# Fitting a minibinder to a flavodoxin-like domain

How do you grip a surface made mostly of loops, where oily side chains sit among charges and exposed backbone? Covering the oily groups pays, but stripping water from polar ones costs energy unless they find new partners. That is our problem on a flavodoxin-like domain-containing protein from Actinomycetes.

Here is the target: MKSIIVTTSRSPHGNTRRIADAIGRSLDAEIVTPTQTSSSYLDDAELVGFGSGIYYMGFDRRLVEFIAALPEKQGRRAFVFATSGLPEPPFRRYTRTIGRALEHKGFEVVDTFVCRGLDTWGPFGAVGGVNKGHPAADDLTEAREFGRRLAGG

And here is our 92-residue starting binder: QRARRDPDDPEVRALARRIYDEKVKGAGLTPEQLLRLYRRGFTFEFILEFVASMSEEEIARMEEIVARMTPEQKARFLEEFAKAMDAYEALQ

Computed backbone of the complex, before any changes:
């Protein structure tokens, strides 16, 4: 199964990239940013992951815009992942919104993973650059388990 | 997992009012910037639902972060928030 993970990171060693690496381990996934890939590059993948840190109560704008620009195609599966210090608020169900957008583009969204327990500098992400959160060992274990489930067990 | 507070609770509403007045309206933004944020849904009602969804500890921590921000950082934060909401409109 060829897998690609499309992710954004504010830092090359930041929380989101570490979670993406943990998920991708069992998938042998290639990890790319929106600027490193294109719709046609994704066409060969059977499973595509989409994820970022949560800023301003939503996924990173670069990821959102990449998804919005994807053409409608059928026969692909996707998963969604997020890193956030706060629970998803009921009035801003950002994982549901991204999932619906992917389904509109023809993906079957098979699962969603949200990592919490990172440094909780809140939805204001813009001031959080000084206080780098690290995924806890338990968070990384959960991310690896999520990746194993996606790989079939 | 945190219990969501009642947004009609007077204490929740008073806290949301204080946060909105001090951290949004008092952020040093121009009337044009404030109107742009309002049109994109950055309203008292948005702040109220935000406050209702967070624990008191999470709110206190966020207020501490905001208190350390310069006026320029606050203005940039609110503009980036508006841009993030614009991106979500593009998904519709």
């Amino acid at each position: 199964m060829k897998s690609i993970i499309v992710t954004t990171s504010r830092s090359p060693h930041g929380n989101t990239r570490r979670i993406a690496d943990a998920i991708g381990r069992s998938l042998d996934a290639e990890i790319v940013t929106p600027t490193q890939t294109s719709s046609s590059y994704l066409d060969d993948a059977e499973l595509v992951g989409f994820g970022s840190g949560i800023y301003y109560m939503g996924f990173d704008r670069r990821l959102v815009e990449f998804i919005a620009a994807l053409p409608e195609k059928q026969g692909r599966r996707a998963f969604v992942f997020a890193t956030s210090g706060l629970p998803e608020p009921p009035f801003r169900r950002y994982t549901r919104t991204i999932g619906r957008a992917l389904e509109h583009k023809g993906f079957e969204v098979v699962d969603t993973f949200v990592c919490r327990g990172l440094d909780t500098w809140g939805p204001f992400g813009a001031v959080g650059g000084v206080n780098k959160g690290h995924p806890a060992a338990d968070d990384l274990t959960e991310a690896r388990e999520f990746g194993r489930r996606l790989a079939g067990g | 997992q945190r219990a969501r507070r009642d947004p009609d609770d007077p204490e929740v509403r008073a806290l949301a009012r204080r946060i909105y007045d001090e951290k949004v309206k008092g952020a040093g933004l121009t009337p044009e910037q404030l109107l742009r944020l309002y049109r994109r849904g950055f309203t008292f009602e948005f702040i109220l639902e935000f406050v209702a969804s967070m624990s008191e500890e999470e709110i206190a921590r966020m207020e501490e972060i905001v208190a350390r921000m310069t006026p320029e950082q606050k203005a940039r934060f609110l503009e980036e928030f508006a841009k993030a909401m614009d991106a979500y409109e593009a998904l519709q």

Every structure and every change in binding you will meet is computed, not measured. Each design mutates the best one so far, which we call the incumbent.

## Binder helices, target loops

We begin with R61Y, F81L and L91F. On binder helix 4, Arg61 forms a salt bridge with target Asp119. On helix 5, Phe81 meets target Tyr56, and Leu91 rests on target Val64, Ala68 and Ala101. Here's the takeaway: predicted binding deteriorates. No reliable pose emerges, so contacts cannot tell us why.

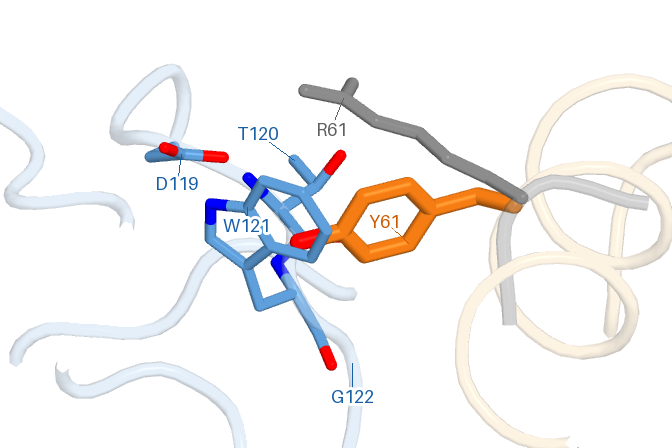
R61Y overlaid on the earlier pose near target Asp119 and Trp121, with the old side chain gray, the new one orange and the target blue. Each close-up shows one of several predicted models, with close polar atoms joined by dashes; the description keeps to bonds found in a majority of the models.

Next come A52V, on helix 3 without a steady contact, and E58K, whose glutamate grazes target Gly85 and Pro87. If we introduce these, we expect looser binding. The pose is again uncertain, and the starting design stays.

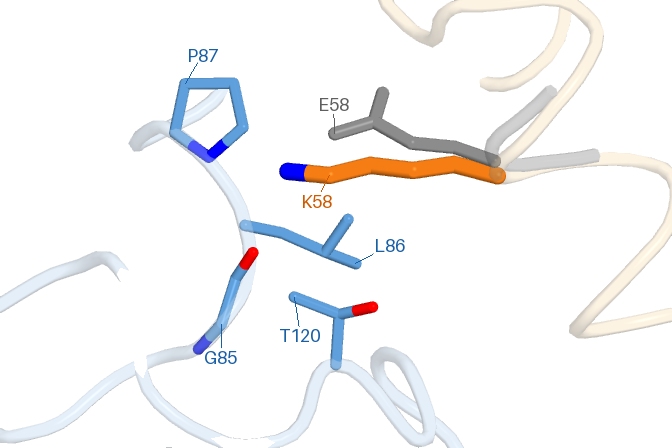
E58K overlaid on the earlier pose near target Gly85, Leu86 and Pro87.

Now take K23M, E49F and A84N. Binder Lys23 has no stable partner, Glu49 touches target Phe91, and Ala84 touches target Tyr56. This variant is predicted to be better able to bind, and becomes the incumbent. Met23 reaches target Phe124, Phe49 spreads over target Pro87, Pro89, Pro90 and Phe91, and Asn84 hydrogen-bonds to the backbone of target Tyr55. Aromatic rings stack well on prolines, which may help, though any of the three mutations could contribute.

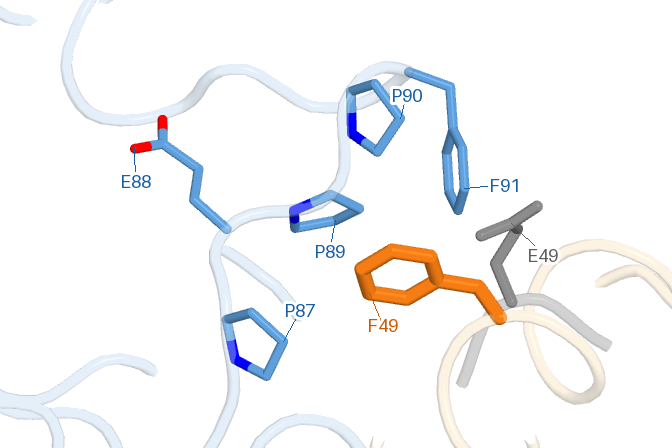
E49F beside target Pro87 through Phe91, with the old binder overlaid on the new pose.

Consider F46R and A87P. Binder Phe46 lies against target Met57, Phe91 and Pro123, and Ala87 against the target's own Arg61. The takeaway: predicted binding deteriorates sharply. We have no dependable pose, but a charge in an oily patch and a proline within a helix are both plausible culprits.

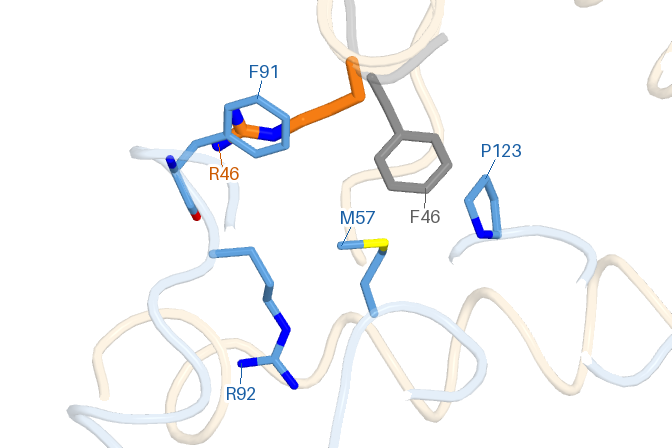
F46R overlaid on the earlier pose near target Met57, Phe91 and Pro123.

## Around target Trp121 and Tyr56

With R61V and E80D, we replace an arginine lying on target Trp121 and a glutamate that touches target Tyr56 and pairs with target Arg61. What we see in the model is steady binding, so the incumbent stays. Val61 finds target Val130, while the shorter Asp80 loses the salt bridge, which may therefore be dispensable.

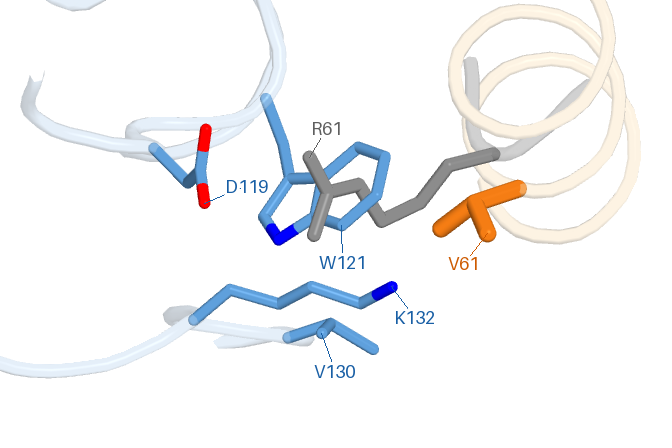
R61V near target Asp119, Trp121 and Val130.

In S53A and I65N, the old serine brushes target Pro87 and the isoleucine contacts target Trp121 and Val127. The variant is predicted to bind about as well, and is not kept. Ala53 still brushes the proline, and Asn65 hydrogen-bonds to the backbone of target Gly125. Nearby packing rearranges, with gains and losses perhaps cancelling.

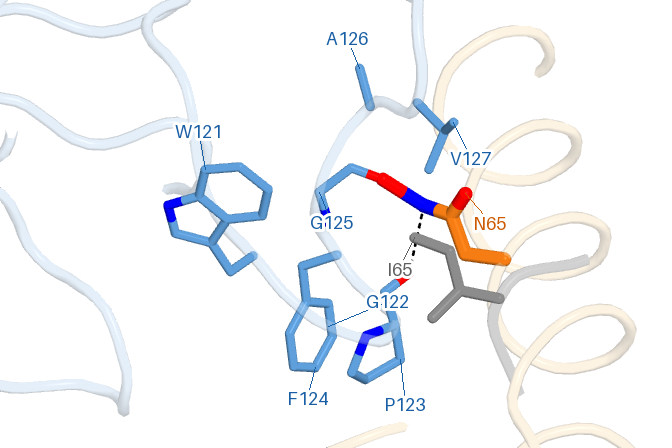
I65N along the target loop from Trp121 to Val127.

## The proline-rich loop and its neighbors

Now combine F49E, F50W, F77E and A82T. Binder Phe49 covers the target's proline-rich loop, Phe50 meets target Met57, Leu86 and Pro123, Phe77 meets target Tyr56, Pro123 and Phe124, and Ala82 has no lasting contact. Here's the takeaway: predicted binding holds steady, and the incumbent remains. Glu49 retains only target Phe91. Trp50 reaching target Phe124, and Glu77 hydrogen-bonding to target Tyr56, may compensate.

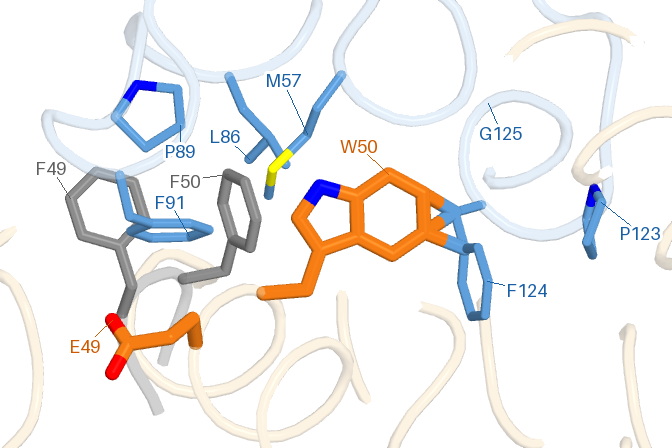
F50W and F49E near target Met57, Leu86, Phe91 and Phe124.

Our next design carries F49W, M54W, M69I and E80F. The old residues touch, respectively, the target's proline-rich loop, Leu86, Val127, and Tyr56 with Arg61. If we introduce all four, we expect much looser binding. The binder cannot be placed with confidence, though three bulkier side chains might crowd the interface.

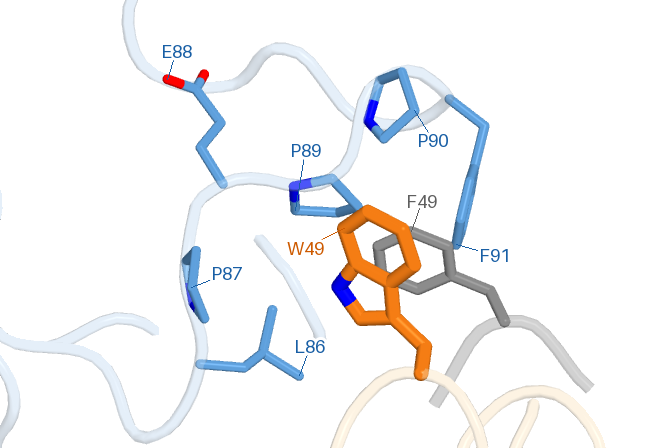
F49W beside target Leu86 through Phe91.

Take E58D and E80Q. Binder Glu58 skims target Gly85 and Trp121, and Glu80 pairs with target Arg61. The modelled variant is about as able to bind, and we keep neither mutation. Asp58 settles against target Trp121, while Gln80 keeps target Tyr56 without the salt bridge, again suggesting that bridge matters little.

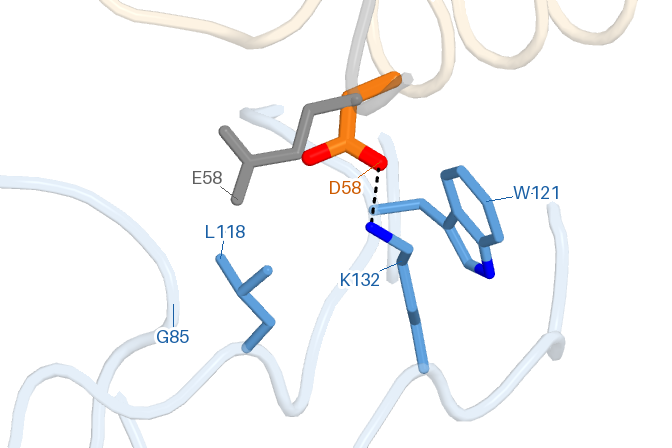
E58D near target Gly85, Leu118 and Trp121.

Then we have F50A and E58K, removing the ring on target Met57, Leu86 and Pro123 and reversing the charge near target Trp121. The takeaway: predicted binding improves, and both carry forward. Ala50 still touches target Pro123, and Lys58 lies against target Asp119. Opposite charges plausibly help, but E58K fared worse alongside A52V, so its companions seem to matter.

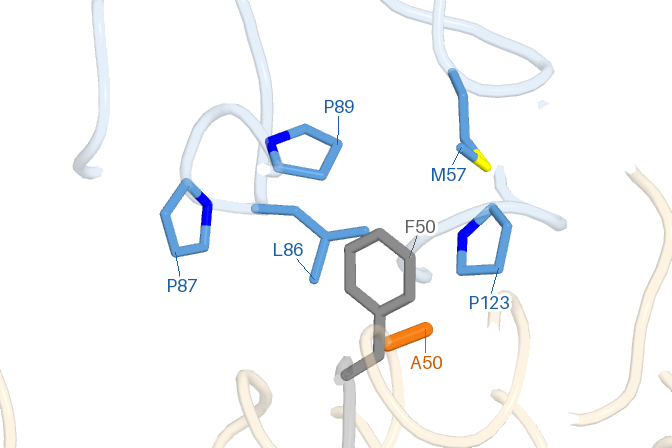
F50A near target Met57, Leu86 and Pro123.

Try F46L, F49E, K58E and F81Y. The old residues contact, in order, target Met57 and Pro123, the proline-rich loop, Asp119, and Tyr56. What we see is looser predicted binding. The pose shifts: Glu58 pairs with target Arg116 and Tyr81 hydrogen-bonds to target Tyr94, but Glu49 holds only target Pro89, and several binder residues leave target Phe124. Lost packing may outweigh the polar gains.

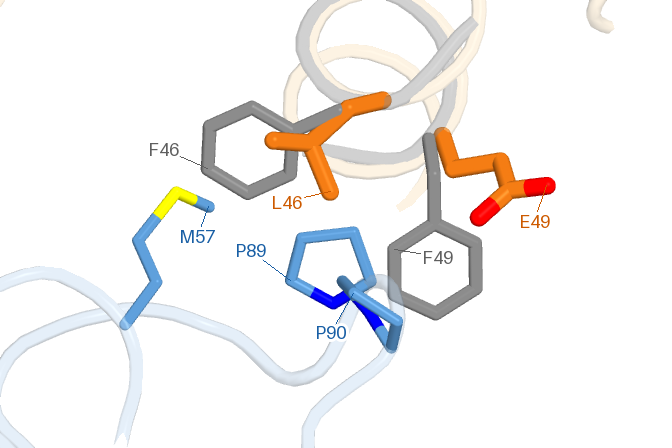
F49E and F46L near target Met57, Pro89 and Pro90, with the old binder overlaid on the new pose.

F49E, K58E and N84A restore starting residues. Binder Phe49 and Lys58 sit as before, while Asn84 touches target Tyr56 and now bonds to the backbone of target Phe59. This variant is predicted to be far less able to bind. Glu49 keeps only target Phe91, Glu58 moves to target Leu86, and Ala84 loses the hydrogen bond. These losses probably add up.

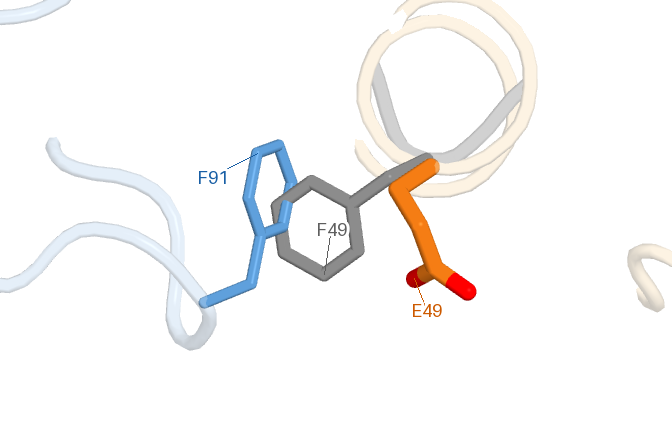
F49E beside target Phe91, with the old binder overlaid on the new pose.

## Along binder helix 5

Now come F46L, F77V and A90K. Binder Phe46 touches target Met57 and Pro123, Phe77 spans target Tyr56, Pro123, Phe124 and Val127, and Ala90 lacks a regular partner. Here's the takeaway: predicted binding improves, giving a new incumbent. Leu46 keeps target Met57, Val77 keeps target Phe124 and Val127, and Lys90 and Lys58 form salt bridges with target Glu65 and Asp119, respectively. Charge pairing may more than repay the reduced packing.

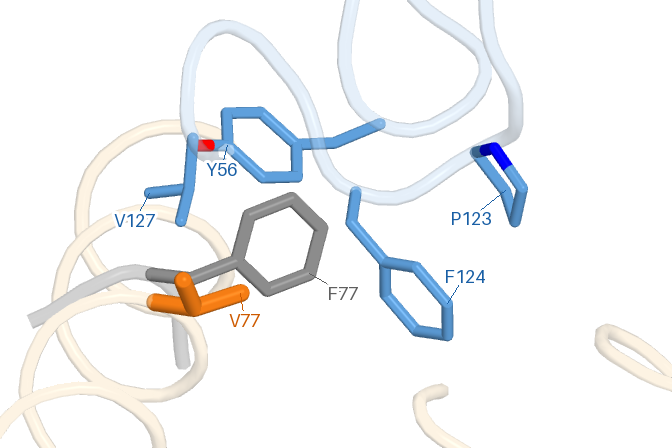
F77V among target Tyr56, Pro123, Phe124 and Val127.

Consider F49E, F81Y and L91A. Binder Phe49 covers target Met57 and the proline-rich loop, Phe81 meets target Tyr56, and Leu91 nestles among target Val64, Ile67, Ala68 and Ala101. If we introduce these, we expect far looser binding. No trustworthy pose results, but giving up two hydrophobic anchors together is a plausible cause.

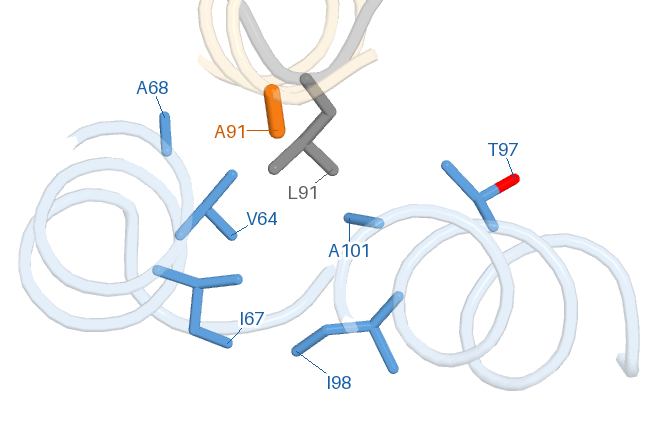
L91A near target Val64, Ile67, Ala68 and Ala101.

Take S53A, I65M, V77R and F81Y, whose old residues touch target Pro87, Gly128, Phe124 with Val127, and Tyr56, respectively. The variant is predicted to be better able to bind, and we keep it. Ala53 stays on the proline, Met65 covers target Phe124 and Val127, Arg77 hydrogen-bonds to the backbone of target Phe124 and Ala126, and Tyr81 bonds to target Arg92. Arginine suits exposed loop carbonyls, though we cannot credit any single mutation.

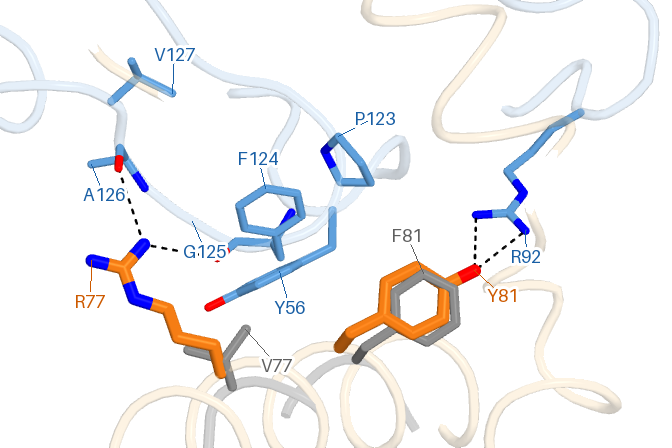
V77R and F81Y near target Tyr56, Arg92, Phe124 and Ala126.

## The whole interface

That design is our best overall, predicted to bind far better than the start, with a confidently modelled interface: QRARRDPDDPEVRALARRIYDEMVKGAGLTPEQLLRLYRRGFTFELILFAVAAMSEEKIARMEEMVARMTPEQKARRLEEYAKNMDAYEKLQ

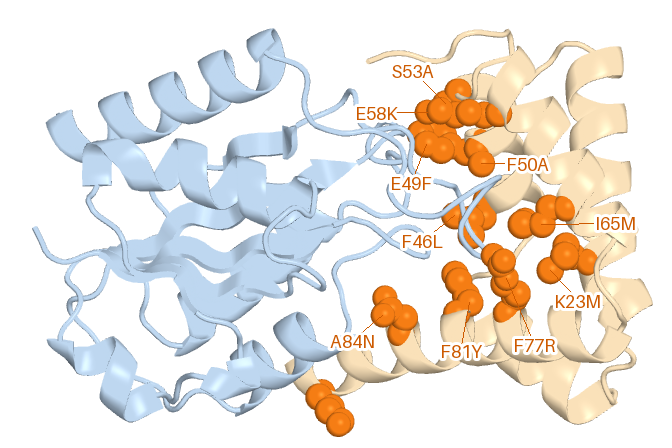
The final complex, with the target pale blue, the binder pale orange and side chains that differ from the start as orange spheres.

So what does this target want? The predictions favor an aromatic ring at binder position 49 over the proline-rich loop, leucine at 91 against the target's helices, and oily residues such as Met23, Met62 and Met65 around target Phe124. They favor hydrogen bonds to target backbone from Arg77, Asn84 and the never-mutated Tyr88, and lysines at 58 and 90 facing target Asp119 and Glu65. Binder positions 46 and 50 accept smaller nonpolar residues, and the salt bridge from 80 appears optional.

The warnings all come from combined mutations, so hold them loosely. The predictions disfavor arginine at 46 with proline in helix 5, several bulky additions at once, and replacing Leu91. They also disfavor glutamate at 49, which is tolerated in one combination but otherwise accompanies weaker predicted binding.